Q: The target is a DUF5615 domain-containing protein from Halobacteriales.

Target sequence: MAQLSFLADEHVKRSYIHALRGNGVDVVAVIEGDRTGQKDDVHLQRSSQRNLVVVTNDDDFVRLAQKQSHTGIVFYSEQNHDPSDFVTAIRRIDRFFSPDDMRNHVEWLENWL

Starting minibinder sequence: QDVLEALIDKMIEKAIKEFREAKKYFGKGGSSSSFISIFSAKIAALYRRERFLRRKRRRRRRQ

Backbone model:
């Protein structure tokens, strides 16, 4: 089963990114690799070019996903997850979904806690 | 309590295996979104039940 690769938008806490990487999850951080201040549709276009699943707490991504094709979104609504819980949910999602399964799909992190 | 959580874990493992095997037979992307949603909802429900059991265990330990 092919492992997912993730793009964490600029609002994803660094503690989540560090915990994900420490547990073997392939994640690219927008702040570390991209110019800040770019709009949500640029992030979706960038993720499609690299086949990355966007991890975001911004529901604007969910609305944008209804308007255009994309390579997958993991959305979370709760902002104060413990980092270990966040990692657990992402790893469960990564275990279940292939990259093809995630295409044009939005999944809620909280379902996997 | 650990026995019930272990059973749910086994059910989750079995459901993931069934999803992967069934996916081999469907092959095409058209019906895959409904198929994915059905199986992901099943898995999410099992995790929700497991969380409920963990919360009961923590509540008892705090008493």
């Amino acid at each position: 089963m092919a492992q997912l690769s993730f793009l964490a938008d600029e609002h994803v806490k660094r503690s989540y990114i560090h915990a994900l990487r420490g547990n073997g999850v392939d994640v690219v951080a927008v702040i570390e690799g991209d110019r800040t201040g770019q709009k949500d549709d640029v992030h979706l276009q960038r993720s499609s070019q690299r086949n990355l699943v966007v991890v975001t707490n911004d529901d604007d991504f969910v609305r944008l996903a209804q308007k255009q094709s994309h390579t997958g979104i993991v959305f979370y609504s709760e902002q104060n997850h413990d980092p270990s819980d966040f990692v657990t949910a992402i790893r469960r999602i990564d275990r279940f979904f292939s990259p093809d399964d995630m295409r044009n799909h939005v999944e809620w992190l909280e379902n996997w806690l | 309590q650990d026995v019930l959580e272990a059973l749910i874990d086994k059910m989750i493992e079995k459901a993931i295996k069934e999803f992967r095997e069934a996916k081999k037979y469907f092959g095409k992307g058209g019906s895959s979104s409904s198929f994915i949603s059905i199986f992901s909802a099943k898995i999410a429900a099992l995790y929700r039940r497991e969380r409920f059991l963990r919360r009961k265990r923590r509540r008892r330990r705090r008493q």

A: All structures and outcomes here are model-based predictions, untested by experiment.

Q: Is the binder substitution Ser40Arg deleterious to binding?

A: Yes, it is predicted to be deleterious, so the starting design remains the reference. Ser40, in the second helix, lies against target Phe96 and Phe97. With arginine the complex cannot be modelled reliably, perhaps because this design struggles to accommodate a long, charged side chain there.

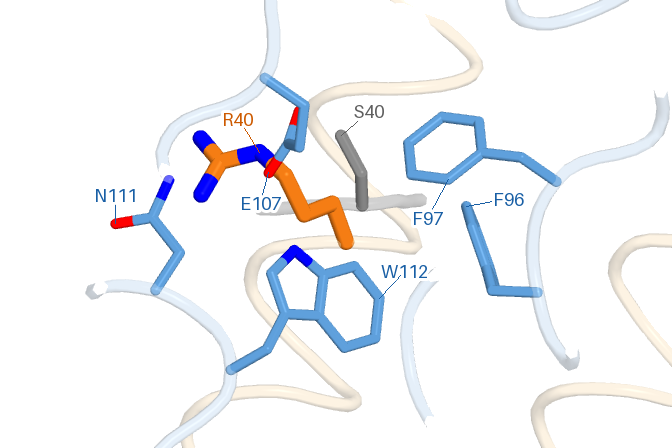
Ser40Arg beside target Phe96, Phe97 and Trp112, with the old side chain gray, the new one orange and target residues blue. These views use one predicted model apiece and draw its polar contacts as dashes; the text counts only contacts that most of the models share.

Q: Is the Ile16Leu, Lys23Ala design expected to keep, gain or lose binding?

A: It is likely to lose a great deal. In the first helix, Ile16 rests against target Arg95 and Lys23 forms a salt bridge with target Asp101. The new design has no dependable placement. Alanine cannot make that bridge, though either substitution could be responsible.

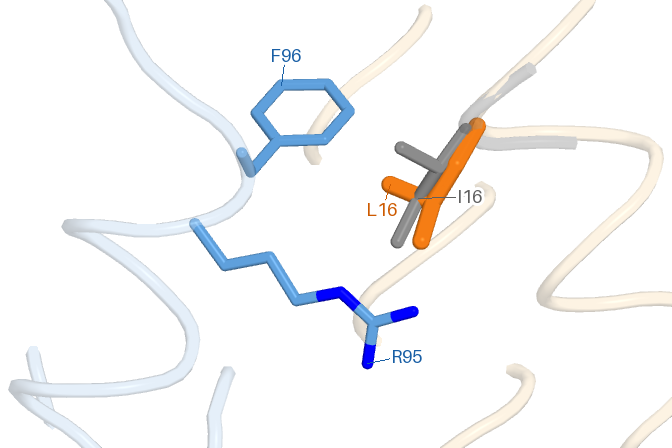
Ile16Leu with target Arg95 and Phe96.

Q: Does Ser33Arg improve binding, or is it a liability?

A: It improves predicted binding and becomes the reference. Ser33 has no lasting target contact, whereas arginine reaches far enough to hydrogen-bond to the backbone of target Arg103. Binder Lys23 also gains a hydrogen bond to target Ser98, although binder Arg51 loses one to target Leu113.

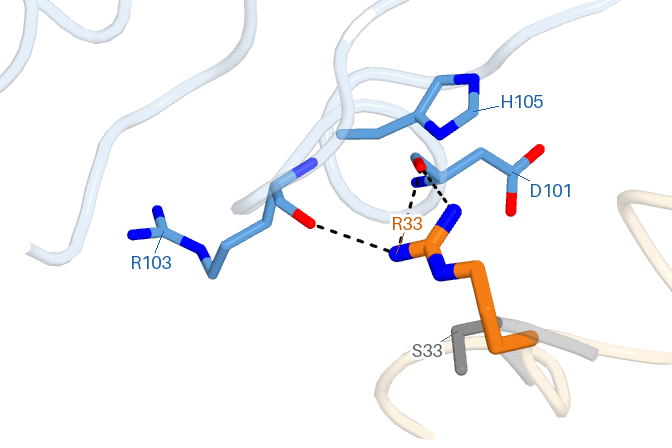
Ser33Arg with target Asp101, Arg103 and His105.

Q: Are Ile16Leu and Arg58Lys deleterious?

A: No, the pair is predicted to be advantageous and is carried forward. Leucine meets target Arg95 as isoleucine does, and neither residue at 58 engages the target steadily. Binder Ala44 gains contact with target Trp112. Leucine's acceptability here suggests that Lys23Ala drives the earlier loss.

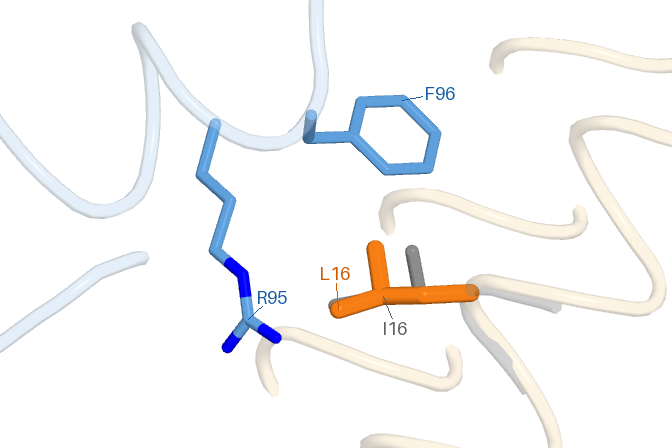
Ile16Leu beside target Arg95 and Phe96.

Q: Would Leu16Tyr, Arg33Gln and Phe39Tyr keep, gain or lose binding?

A: They are likely to gain, and all enter the reference. Tyr16 extends the contact from target Arg95 to Phe96, while Tyr39 stays against Phe96. Gln33 gives up arginine's hydrogen bonds to the target backbone. Broader aromatic coverage may outweigh that loss, but no substitution can be credited alone.

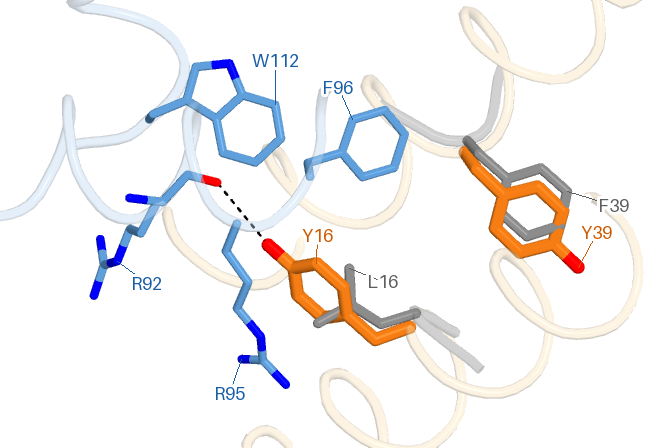
Leu16Tyr and Phe39Tyr with target Arg92, Arg95, Phe96 and Trp112.

Q: Do Tyr16Leu, Phe19Ile and Gln33Arg improve binding, or are they a liability?

A: They are a predicted liability and are dropped. Arg33 regains hydrogen bonds to the backbone of target Asp101 and Arg103. Leu16 and Ile19 still touch target Phe96, but these smaller side chains may cover it less well than aromatic rings.

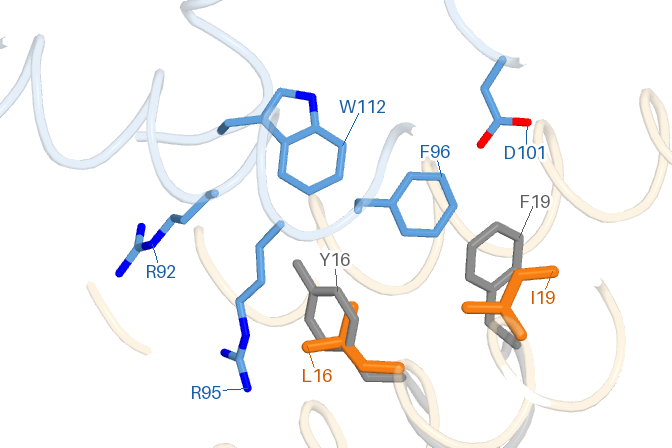
Tyr16Leu and Phe19Ile with target Arg95, Phe96 and Asp101.

Q: Are Ile43Tyr and Tyr47Gln deleterious?

A: Yes, severely so in the prediction, which yields no trustworthy arrangement. Binder Ile43 nestles against target Phe96 and Trp112, and Tyr47 against target Arg92 and Trp112. Tyrosine may crowd the first site, while glutamine removes a broad ring from the second.

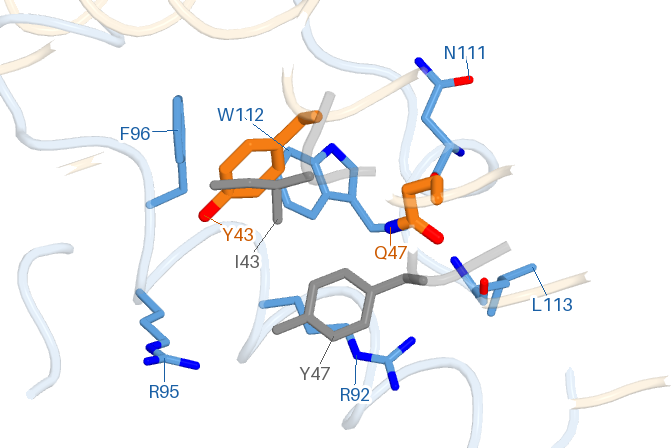
Ile43Tyr and Tyr47Gln, overlaid on the earlier design's pose, with target Arg92, Phe96 and Trp112.

Q: On the present reference, would Ser40Arg keep, gain or lose binding?

A: It is likely to keep it, and the reference stands. Arginine retains serine's contacts with target Phe96, Phe97 and Trp112 and adds a salt bridge to target Glu107. Binder Ile36 and Arg48 lose contacts, possibly cancelling the benefit. The effect of Ser40Arg appears to depend on the surrounding sequence.

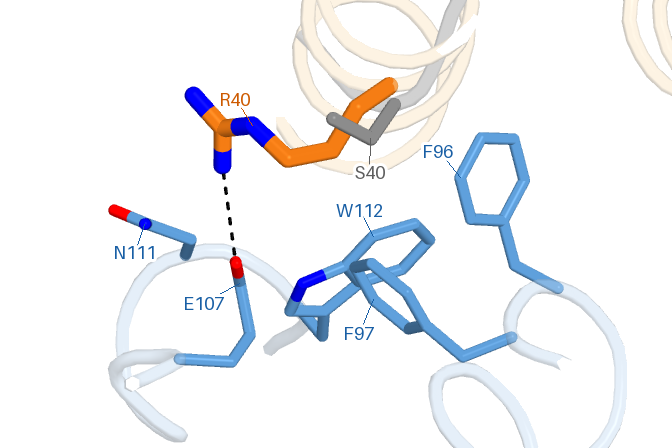
Ser40Arg with target Phe96, Phe97, Glu107 and Trp112.

Q: Do Tyr16Leu and Arg51Lys improve binding, or are they a liability?

A: The model makes them a liability. Leu16 keeps tyrosine's partners, but Lys51 loses arginine's salt bridge to target Asp85 and only grazes target Leu113. Arginine's reach may matter, although the lost ring at 16 could contribute.

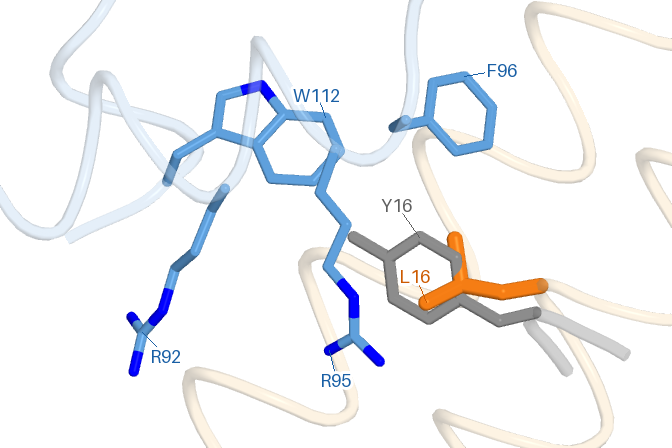
Tyr16Leu with target Arg92, Arg95, Phe96 and Trp112.

Q: Are Phe19Tyr and Tyr39Leu deleterious?

A: Yes, the expected loss is large. Both positions still meet target Phe96, and Tyr19 adds a hydrogen bond to target Asp101, so the contacts do not explain it. Burying a hydroxyl at 19 or removing the ring at 39 might be costly.

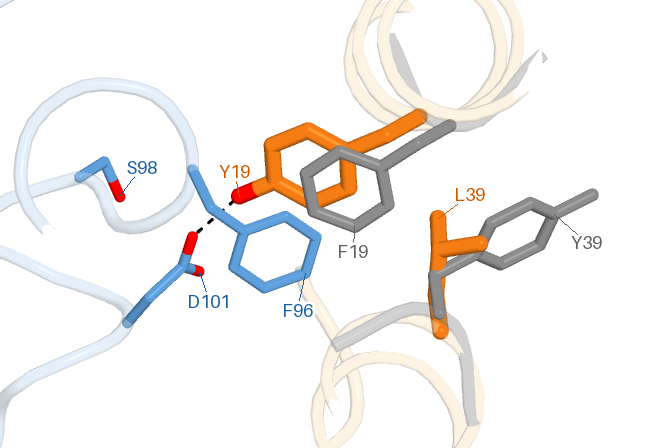
Phe19Tyr and Tyr39Leu with target Phe96, Ser98 and Asp101.

Q: Would Glu13Lys, Arg20Glu and Arg48Leu keep, gain or lose binding?

A: They are likely to lose heavily, with no reliable complex modelled. In the reference, Glu13 forms a salt bridge with target Arg95, Arg20 hydrogen-bonds to that residue's backbone despite their like charges, and Arg48 bonds to the backbone of target Asn111. Lysine would repel Arg95, and neither other replacement can donate a side-chain hydrogen bond.

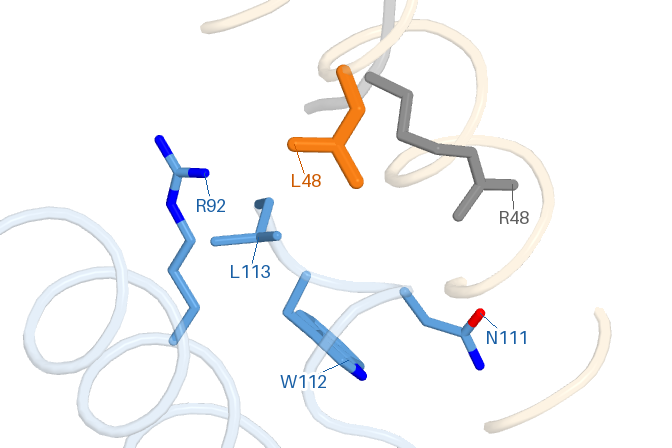
Arg48Leu, overlaid on the earlier design's pose, with target Asn111 and Trp112.

Q: Does Phe19Gly improve binding, or is it a liability?

A: It is a major predicted liability, leaving the binder's position uncertain. Glycine removes the ring that lies against target Phe96 and may also destabilize the first helix.

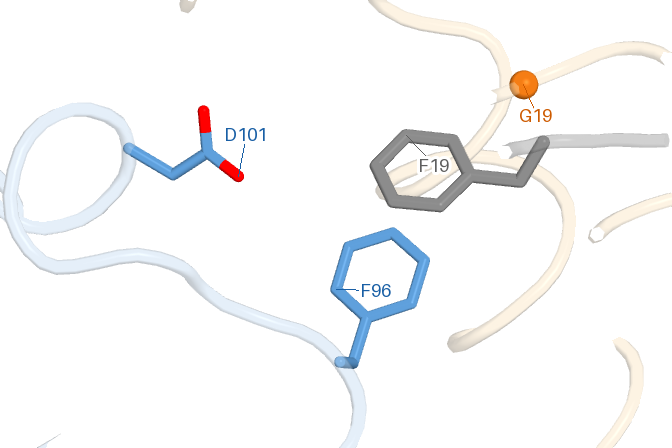
Phe19Gly, overlaid on the earlier design's pose, with target Phe96 and Asp101.

Q: Are Phe35Val and Ala44Ile deleterious?

A: No, they are computed to be advantageous and join the reference. Position 35 has no persistent target contact either way. Ile44 meets target Asn111 and Trp112 as alanine does, plausibly filling the space better, though its effect is not isolated. Binder Arg48 now bonds to Asn111 without using that residue's backbone.

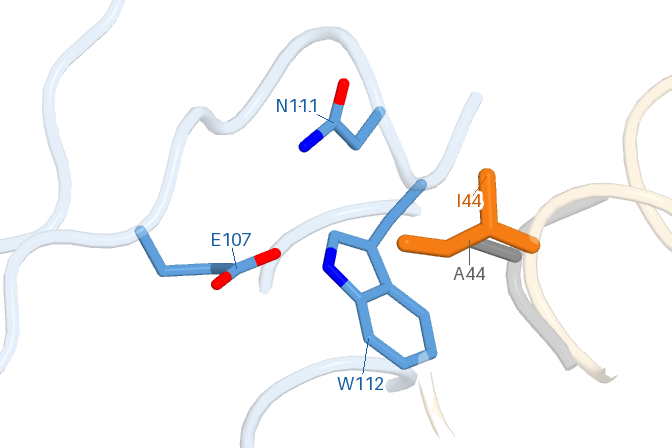
Ala44Ile with target Glu107, Asn111 and Trp112.

Q: Would Lys10Ala and Ser40Arg keep, gain or lose binding?

A: They are likely to keep it, and are not adopted. Neither residue at 10 holds the target. Arg40 again pairs with target Glu107, but binder Ile36 shifts from target Phe97 to Phe96 and binder Ile43 leaves target Trp112, perhaps offsetting the bridge.

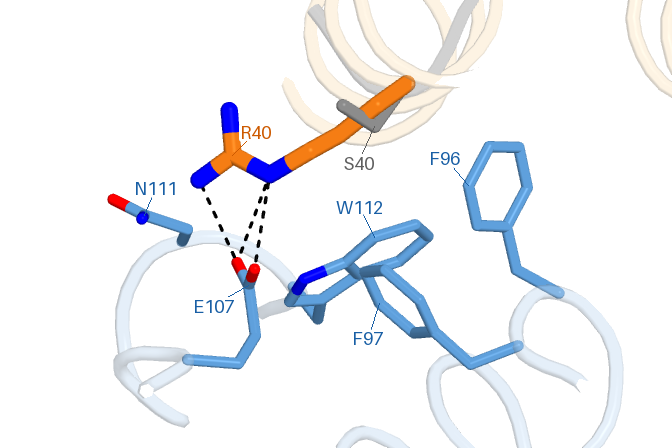
Ser40Arg beside target Phe96, Glu107 and Trp112.

Q: Do Glu13Phe, Ile36Val and Ser40Met improve binding, or are they a liability?

A: They are a severe predicted liability, with no convincing placement. Phenylalanine cannot make Glu13's salt bridge to target Arg95. Valine shortens a side chain touching target Phe97 and Asp101, and methionine adds bulk beside target Phe96 and Trp112. Their shares of the loss are unresolved.

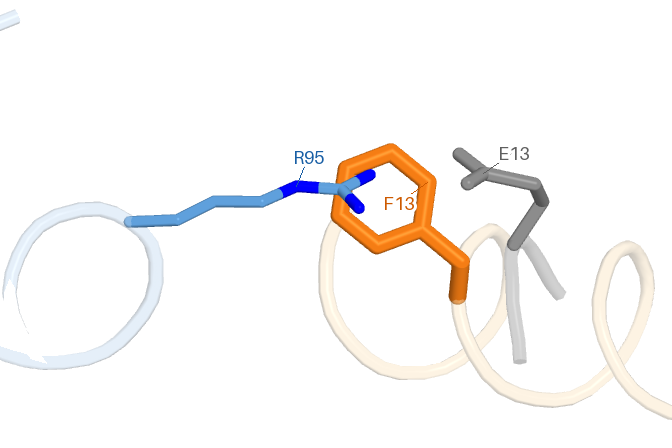
Glu13Phe, overlaid on the earlier design's pose, with target Arg95.

Q: Are Tyr47Asp and Arg48Ser deleterious?

A: Yes, the predicted loss is large and the bound arrangement uncertain. Aspartate might seem suited to target Arg92, but it removes the ring lying against that residue and target Trp112. Serine is probably too short to keep Arg48's hydrogen bond to target Asn111.

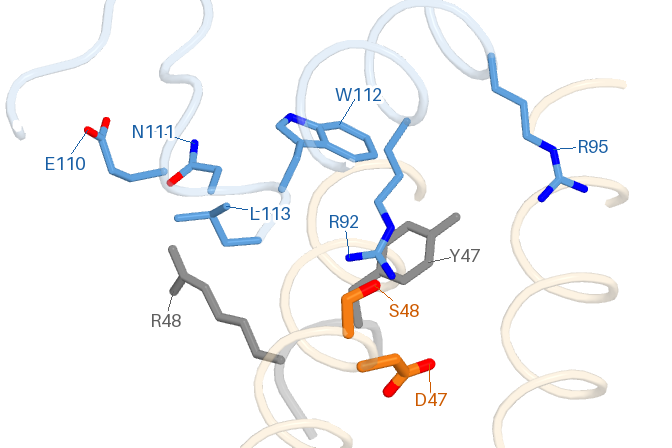
Tyr47Asp and Arg48Ser, overlaid on the earlier design's pose, with target Arg92, Asn111 and Trp112.

Q: Would Tyr16Leu, Ile36Val and Ser40Arg keep, gain or lose binding?

A: They are likely to keep it, so the reference holds. Leu16 only brushes target Arg95 and Phe96, and Val36 trades target Phe97 and Asp101 for Phe96. Arg40's salt bridge to target Glu107 may compensate. Valine at 36 therefore seems tolerable, at least in this combination.

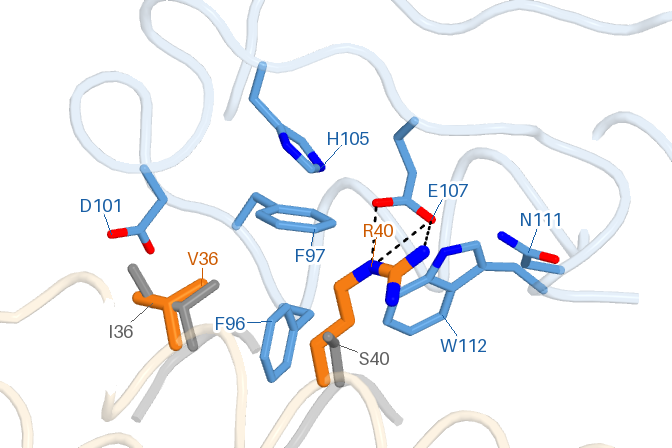
Ser40Arg and Ile36Val with target Phe96, Phe97, Asp101 and Glu107.

Q: Which design is best overall?

A: The reference established by Phe35Val and Ala44Ile, which also carries Tyr16, Gln33, Tyr39 and Lys58. It is predicted to bind far better than the start, with a confidently modelled interface.

Final sequence: QDVLEALIDKMIEKAYKEFREAKKYFGKGGSSQSVISIYSAKIIALYRRERFLRRKRKRRRRQ

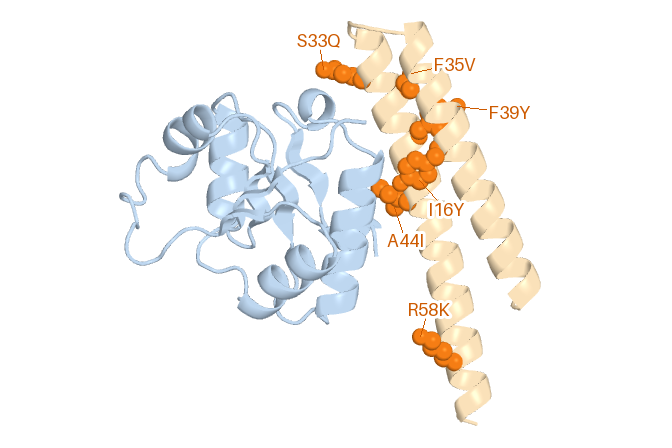
The whole final complex, with the target pale blue, the binder pale orange and side chains that differ from the start as orange spheres.

Q: What does this target want from a binder?

A: The predictions favor hydrophobic coverage of target Phe96 and Trp112: aromatic rings at binder positions 16, 19, 39 and 47, and isoleucine at 36, 43 and 44. Around that core, they favor binder Glu13 opposite target Arg95, Lys23 opposite target Asp101, and arginines at 48 and 51 reaching target Asn111 and Leu113. Serine suffices at 40.

They disfavor removing the ring at 19 and, with less certainty because those substitutions come in groups, shrinking 39 or 47, enlarging 43, or giving up the charges at 13 and 23. An added hydrogen bond or salt bridge does not by itself ensure better predicted binding.